The target is a NusG-like N-terminal domain-containing protein from Flavobacteriaceae.

Target sequence: MENWYVLYTKPRYEKKVTTKLTELGIAAYCPMLTTKRQWSDRKKLVSTPLISSCIFIHSNENDRANVFQVHGAVRYLFWLGLPAIVKDAEIEAMKLWLQGEIIDAKVKKLQPGDQYDVKEGLFKGKEGIVQEVTKNKLQLILVELGMKITITRGVVNS

Starting binder sequence: QQEEEDYEVEIELLDGSEKTAQQILEMLIEEWDEEVDKNEEKNAVLFFAILRLFRKMKEESEANQ

This is the structural model for those sequences.
């Protein structure tokens, strides 16, 4: 059983680690953004990792640690005590977006009233406040952005 | 055994504003903290929100074609 996992690398090692892992026969993917319109420098076409210090590893659970033989592999992303797992569809969607094949969409789930209600209020007034609402839920409050993000692992009760 | 291990992401704009999926995606990517030891839970929330936005945009793009 193989899953996509998220591996942190040392800064600017994303491509180097991906190349070394591939040479070792470990499936790795480093999404790259090749436009500069999103950054202040508009003179040059620059290719940078889409998400800094982050690459994706396709591996079974037993072989997951083999990445650490490569210099620049730091650790896997965890949440609620378990490794983060990325769905195949999410990898595909990212690739399509980077190829310019996905256009912007209105997001109904981002409107008030389209979200499931969750507990609030453990932290106040701090930017980037993270709290564990339940053993399966994390909540991030980004005060300056005016945004509250809740993730729930497993099937959401309805 | 491969069960339906999934996740749900809820994003609430606290000021009642409306934003597109791409606008929010760009905001979250900028919030990403590459210093892995300082904010793993924050980055996990950001990461899954980013993935969900990509999936949302793909689904909407396919539905409109």
């Amino acid at each position: 059983m193989e899953n996509w996992y998220v591996l942190y690398t040392k800064p600017r090692y994303e491509k180097k680690v991906t190349t070394k892992l591939t040479e070792l026969g470990i499936a790795a993917y480093c999404p790259m953004l090749t436009t500069k319109r999103q950054w202040s420098d508009r003179k040059k076409l620059v290719s940078t990792p889409l998400i800094s210090s982050c690459i994706f590893i396709h591996s079974n659970e037993n072989d997951r640690a083999n990445v650490f033989q490569v210099h620049g592999a730091v650790r896997y992303l965890f949440w609620l005590g378990l490794p983060a797992i990325v769905k195949d569809a999410e990898i595909e969607a990212m690739k399509l977006w980077l190829q310019g094949e996905i256009i912007d969409a209105k997001v109904k789930k981002l409107q008030p009233g389209d979200q499931y209600d969750v507990k609030e209020g453990l932290f106040k007034g701090k930017e980037g406040i993270v709290q564990e609402v339940t053993k399966n839920k994390l909540q991030l409050i980004l005060v300056e952005l005016g945004m509250k993000i809740t993730i729930t692992r497993g099937v959401v009760n309805s | 055994q491969q069960e339906e291990e999934d996740y749900e992401v809820e994003i609430e704009l606290l000021d009642g504003s409306e934003k597109t999926a791409q606008q929010i995606l760009e905001m979250l990517i900028e919030e990403w903290d590459e210093e892995v030891d300082k904010n793993e839970e924050k980055n996990a929330v950001l990461f899954f929100a980013i993935l969900r936005l990509f999936r949302k945009m793909k689904e909407e793009s396919e539905a409109n074609q």

All structures and effects described here came from computing and comparing predicted complexes, and none was measured.

## Mutant 1

Changing the binder's alanine 21 to methionine and methionine 57 to threonine gave a predicted loss. In the first helix, position 21 gave up its backbone hydrogen bond with target Ala105. In the second, Met57 had rested against target Trp97 and Ile102, whereas the shorter threonine only grazed Ile102. Either mutation could have been responsible, and the starting sequence remained the working design.

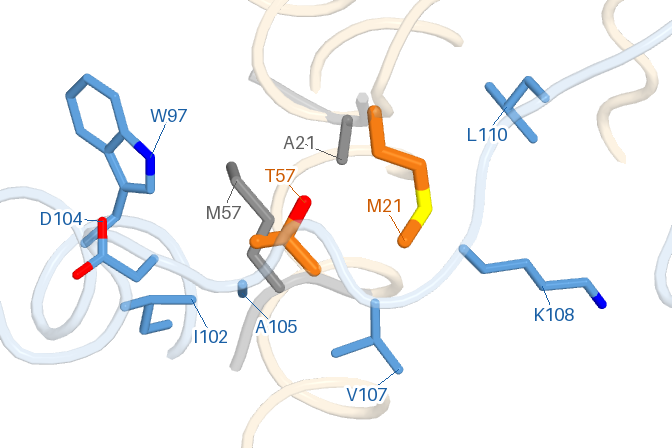
Alanine 21 to methionine and methionine 57 to threonine, with old side chains gray, new ones orange, and target residues, including Trp97, Ile102 and Ala105, blue. Dashes in these pictures mark polar contacts in a single prediction; only those that persist from model to model count as bonds in the text.

## Mutant 2

Mutating aspartate 6 to asparagine and serine 17 to lysine increased predicted affinity. Both sat in binder loops. Neutral Asn6 lost the aspartate's salt bridge to target Lys87, but kept the backbone hydrogen bond with target Gly154 and settled against that residue. Position 17 had no lasting target contact before or after. The contacts did not clearly explain the gain, and both mutations entered the working design.

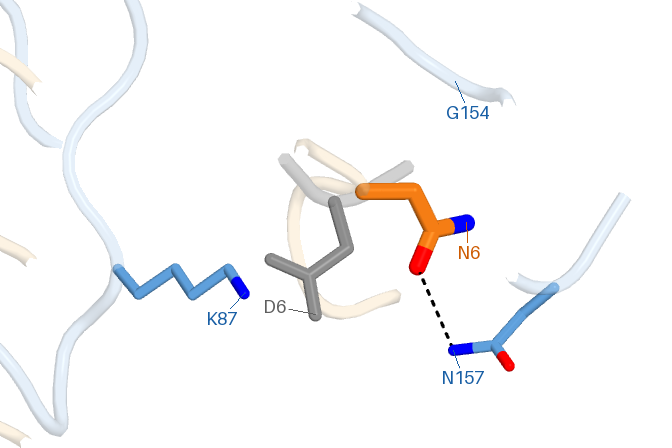
Aspartate 6 to asparagine, with target Lys87, Gly154 and Asn157.

## Mutant 3

Glutamate 34 to methionine caused a large predicted loss. From the first helix, Glu34 had hydrogen-bonded to target Ser52, while methionine found no stable partner. The binder shifted, and its Asp37 lost a salt bridge to target Arg75. The polar contact may have helped hold the helix in place, so that removing it had wider effects. Glu34 was kept.

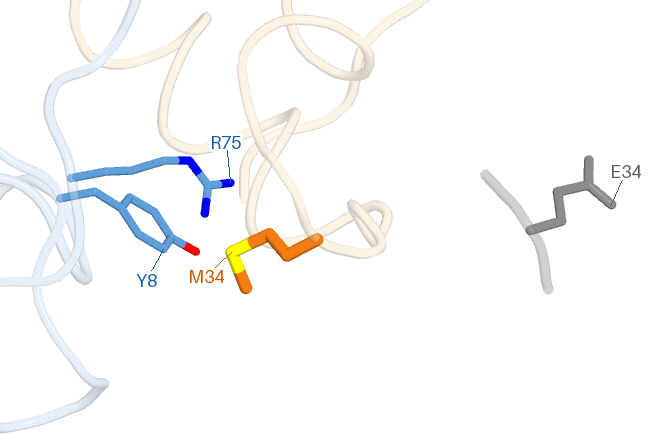
Glutamate 34 to methionine, with the old binder overlaid on the new pose beside target Tyr8 and Arg75.

## Mutant 4

With alanine 44 to glycine, predicted affinity decreased. The alanine's methyl group, on the second helix, had lain against target Trp79, but glycine only brushed that residue and Leu77. Binder Tyr7 also lost contact with Trp79. Glycine removes nonpolar surface and tends to destabilize helices, and either effect may have contributed. Ala44 stayed.

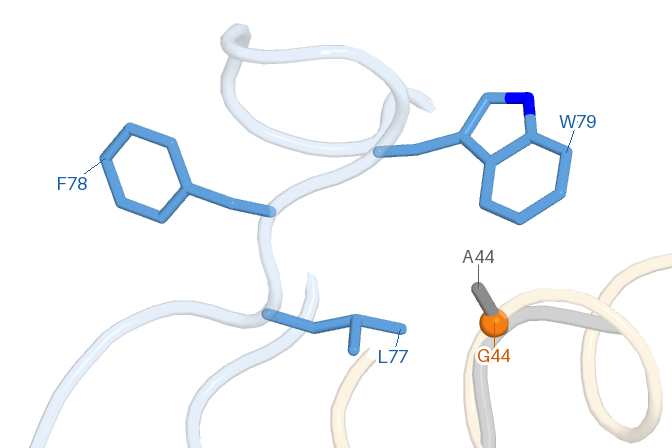
Alanine 44 to glycine, with target Leu77, Phe78 and Trp79.

## Mutant 5

Glutamate 10 to histidine, together with glutamine 65 to glutamate, produced a predicted loss. Position 10, in the binder's strand, retained its backbone hydrogen bond with target Thr150, and neither residue at the binder's C-terminus engaged the target consistently. These contacts left the loss unexplained, and the pair was dropped.

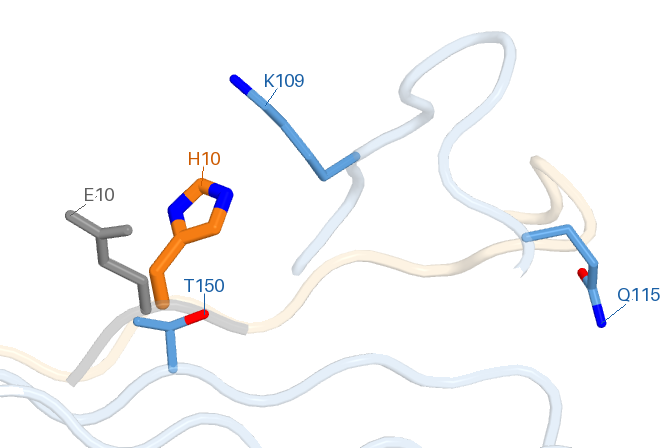
Glutamate 10 to histidine, with target Lys109, Gln115 and Thr150.

## Mutant 6

Asparagine 43 to aspartate brought a predicted gain. This second-helix residue kept its hydrogen bond to target Tyr8 and now also nestled against the tyrosine, although binder Trp32 lost its own contact there. A carboxylate is a strong acceptor for a tyrosine hydroxyl, which may explain its advantage over the similarly sized amide. Asp43 joined the working design.

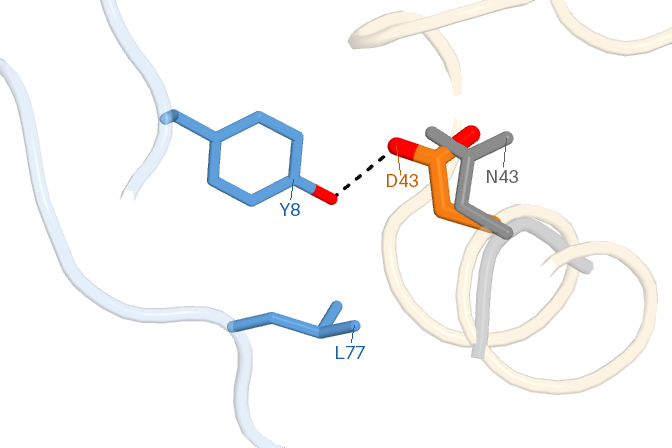
Asparagine 43 to aspartate, with target Tyr8 and Leu77.

## Mutant 7

Changing isoleucine 50 to valine decreased predicted affinity. Ile50, in the second helix, had only just reached target Ile51, and valine, one carbon smaller, made no persistent contact. That marginal touch may have mattered, or isoleucine may have supported neighboring binder side chains. The working design retained Ile50.

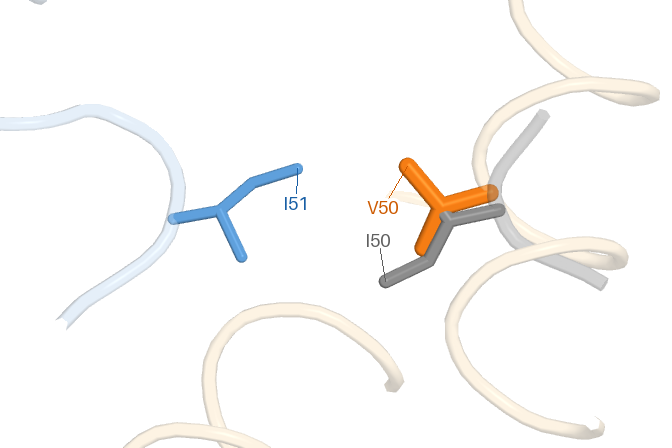
Isoleucine 50 to valine, with target Ile51.

## Mutant 8

Isoleucine 11 to leucine and leucine 14 to asparagine left predicted affinity about the same. In the binder's strand, either residue at position 11 met target Ile149. In the following loop, Asn14 lost the leucine's contacts with target Met147 and Lys148 but preserved the backbone hydrogen bond to Gly146. Backbone pairing may have counted for more here than the side chain. Neither mutation was kept.

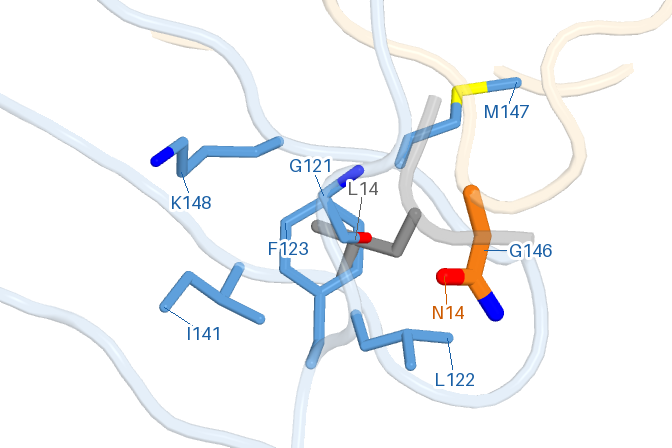
Leucine 14 to asparagine, with target residues including Phe123, Gly146, Met147 and Lys148.

## Mutant 9

Combining glutamine 23 to glutamate with phenylalanine 47 to methionine yielded a predicted gain. Position 23, in the first helix, had no regular target partner either way. In the second helix, Met47 occupied the same hydrophobic patch as the ring had, touching target Val6, Ile51, Phe56 and Leu77, though no longer Val86. A flexible side chain may have fitted more comfortably, but the mutations were not tested apart. Both were carried forward.

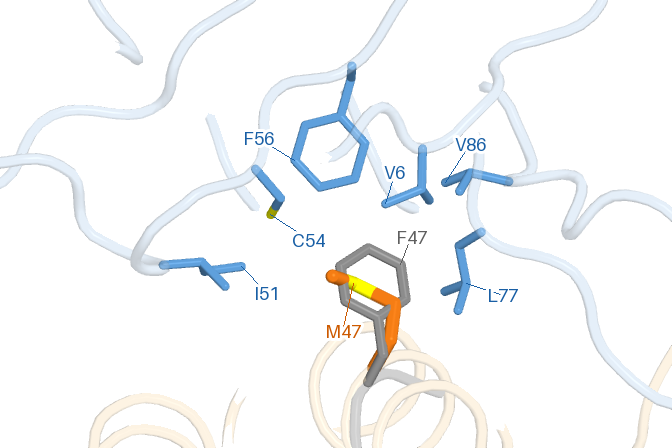
Phenylalanine 47 to methionine, with target residues including Val6, Ile51, Phe56, Leu77 and Val86.

## Mutant 10

Glutamate 26 to leucine with phenylalanine 48 to leucine made no appreciable predicted difference. First-helix position 26 formed no sustained target contact. On the second helix, Leu48 still met target Trp79 and Ile151 while losing Ala84, suggesting that a smaller hydrophobic group could do much of the ring's work. The working design was unchanged.

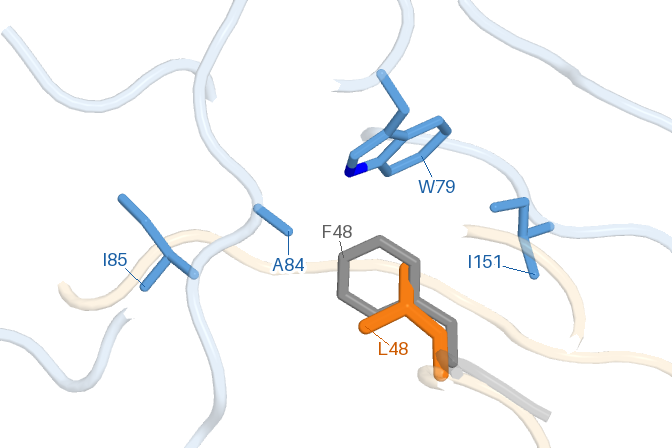
Phenylalanine 48 to leucine, with target Trp79, Ala84, Ile85 and Ile151.

## Mutant 11

After glutamate 30 to lysine, predicted affinity held roughly level. Neither side chain at this first-helix position maintained contact with the target, which probably explains why reversing the charge was tolerated. Glu30 remained.

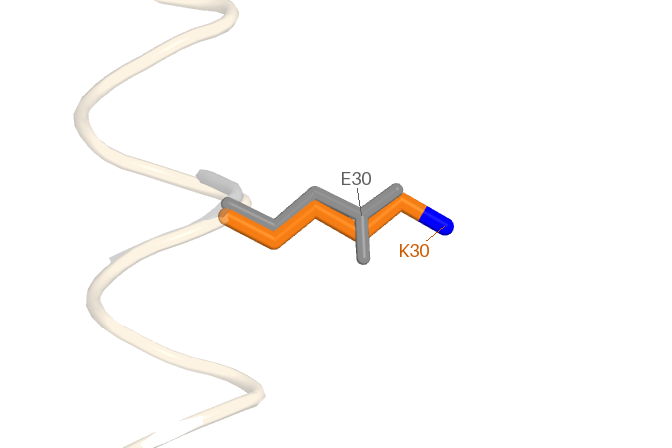
Glutamate 30 to lysine, with no target residue near enough to draw.

## Mutant 12

Glutamate 3 to proline was predicted to be about neutral. Neither residue held on to the target from the binder's N-terminal loop. Nearby, binder Glu4 lost a backbone hydrogen bond to target Lys87, while binder Glu5 gained contact with target Ile85, so small rearrangements may have offset each other. The proline was not adopted.

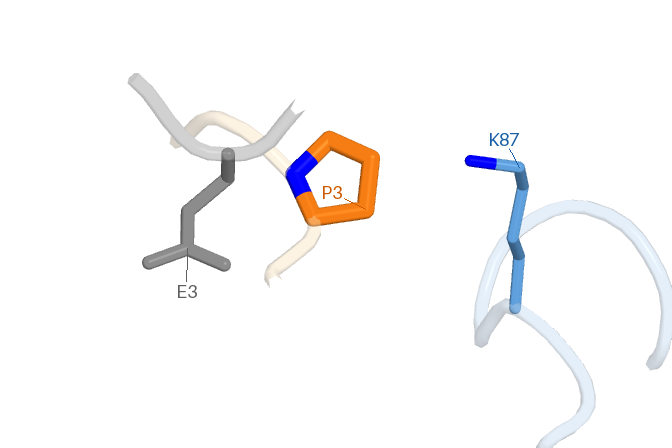
Glutamate 3 to proline, with target Lys87.

## Mutant 13

Mutating glutamate 4 to alanine and methionine 27 to glutamate gave no clear predicted gain or loss. Loop position 4 exchanged its backbone hydrogen bond to target Lys87 for a glancing contact with Val156. On the first helix, Glu27 leaned on target Leu145 and Met147 as methionine had, perhaps through the nonpolar stem of its side chain. Both mutations were set aside.

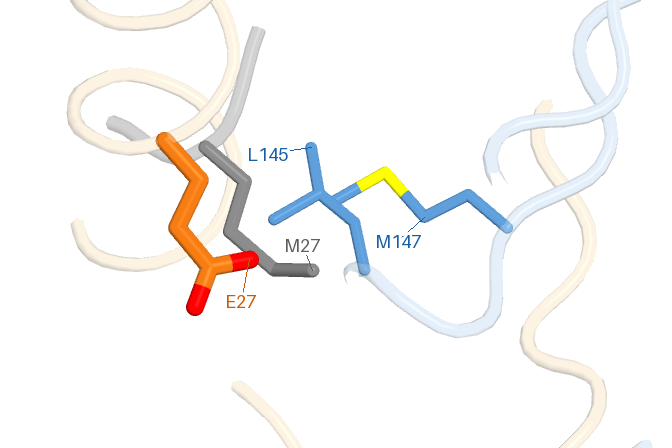
Methionine 27 to glutamate, with target Leu145 and Met147.

## Mutant 14

Serine 61 to arginine left predicted affinity essentially unchanged. Late in the second helix, serine had skimmed target Glu101, Ile102 and Ala105. Arginine reached target Ile103 and formed a salt bridge with Glu101, and the binder's pose moved. The cost of desolvating and ordering a long charged side chain may have cancelled the benefit. Ser61 was retained.

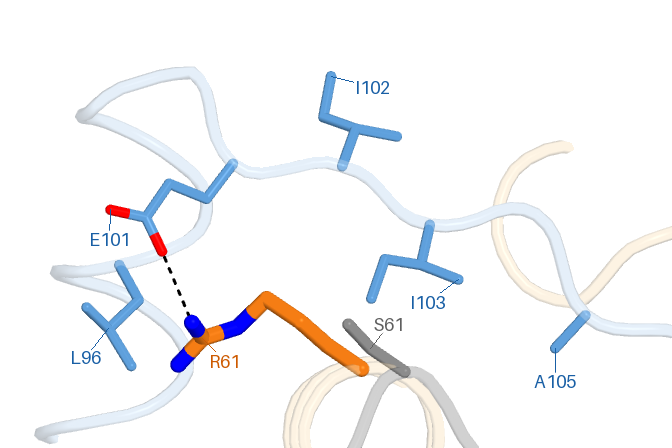
Serine 61 to arginine, with target residues including Glu101, Ile102 and Ile103.

## Mutant 15

With glutamine 22 to glutamate and leucine 51 to alanine, predicted affinity hardly moved. First-helix position 22 stayed at the fringe of target Trp97. In the second helix, Ala51 lost the leucine's contacts with target Phe56 and Val86, keeping only Glu90. The contacts did not show why losing this hydrophobic surface was tolerated. Neither mutation was carried forward.

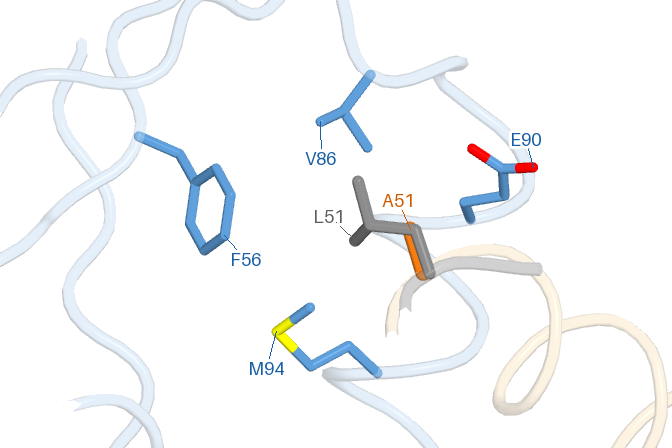
Leucine 51 to alanine, with target Phe56, Val86, Glu90 and Met94.

## Mutant 16

Leucine 46 to isoleucine and lysine 58 to arginine resulted in similar predicted affinity. Both second-helix mutations conserved the side chain's character and its partners, which probably accounts for the outcome. Ile46 still touched target Leu140, and Arg58 lay along target Ala93, Leu96 and Ile102. The working design stayed as it was.

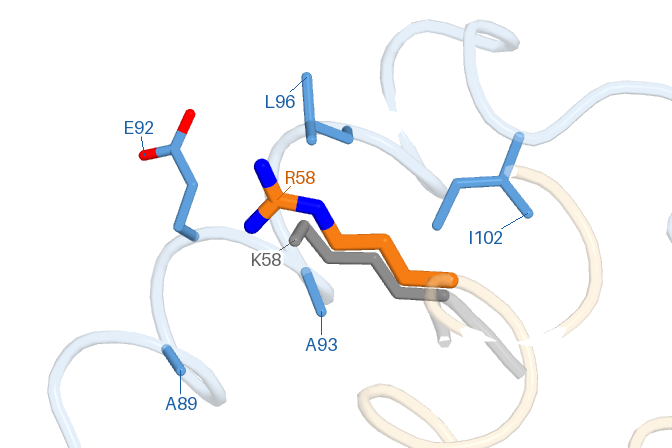
Lysine 58 to arginine, with target residues including Ala93, Leu96 and Ile102.

## The final design

Mutant 9 was the best design, with a confidently modelled interface and a large predicted gain over the start. It carried aspartate 6 to asparagine, serine 17 to lysine, glutamine 23 to glutamate, asparagine 43 to aspartate and phenylalanine 47 to methionine.

Final binder sequence: QQEEENYEVEIELLDGKEKTAQEILEMLIEEWDEEVDKNEEKDAVLMFAILRLFRKMKEESEANQ

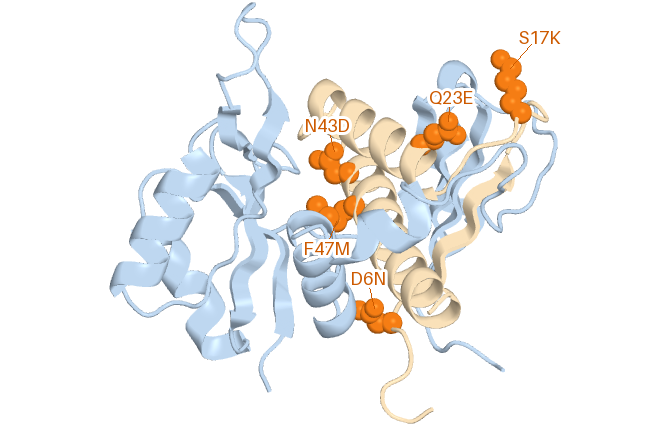
The final complex, with the target pale blue, the binder pale orange and the mutated side chains as orange spheres.

## What this target wants

The predictions favored a binder whose positions 6, 8, 10, 12 and 14 paired through the backbone with the target segment from Gly146 to Gly154. The second helix supplied much of the hydrophobic surface: Ala44 and Phe48 against target Trp79, Val45 against target Ile149 and Ile151, Met47 in the patch around target Phe56, and Phe54 and Met57 against target Trp97. Among polar residues, aspartate at binder position 43, facing target Tyr8, gave the only predicted gain traceable to a single mutation. Binder Asp37 and Arg55 formed salt bridges with target Arg75 and Glu90, respectively, but were never varied.

The predictions disfavored trimming binder Ala44 to glycine or Ile50 to valine, as well as the pairs Met21 with Thr57 and His10 with Glu65. Above all, they favored glutamate over methionine at position 34, even though binder Asp33 had taken over its hydrogen bond to target Ser52 in the final model. Reversing a charge at position 30 or adding a peripheral salt bridge at position 61 offered no clear predicted benefit.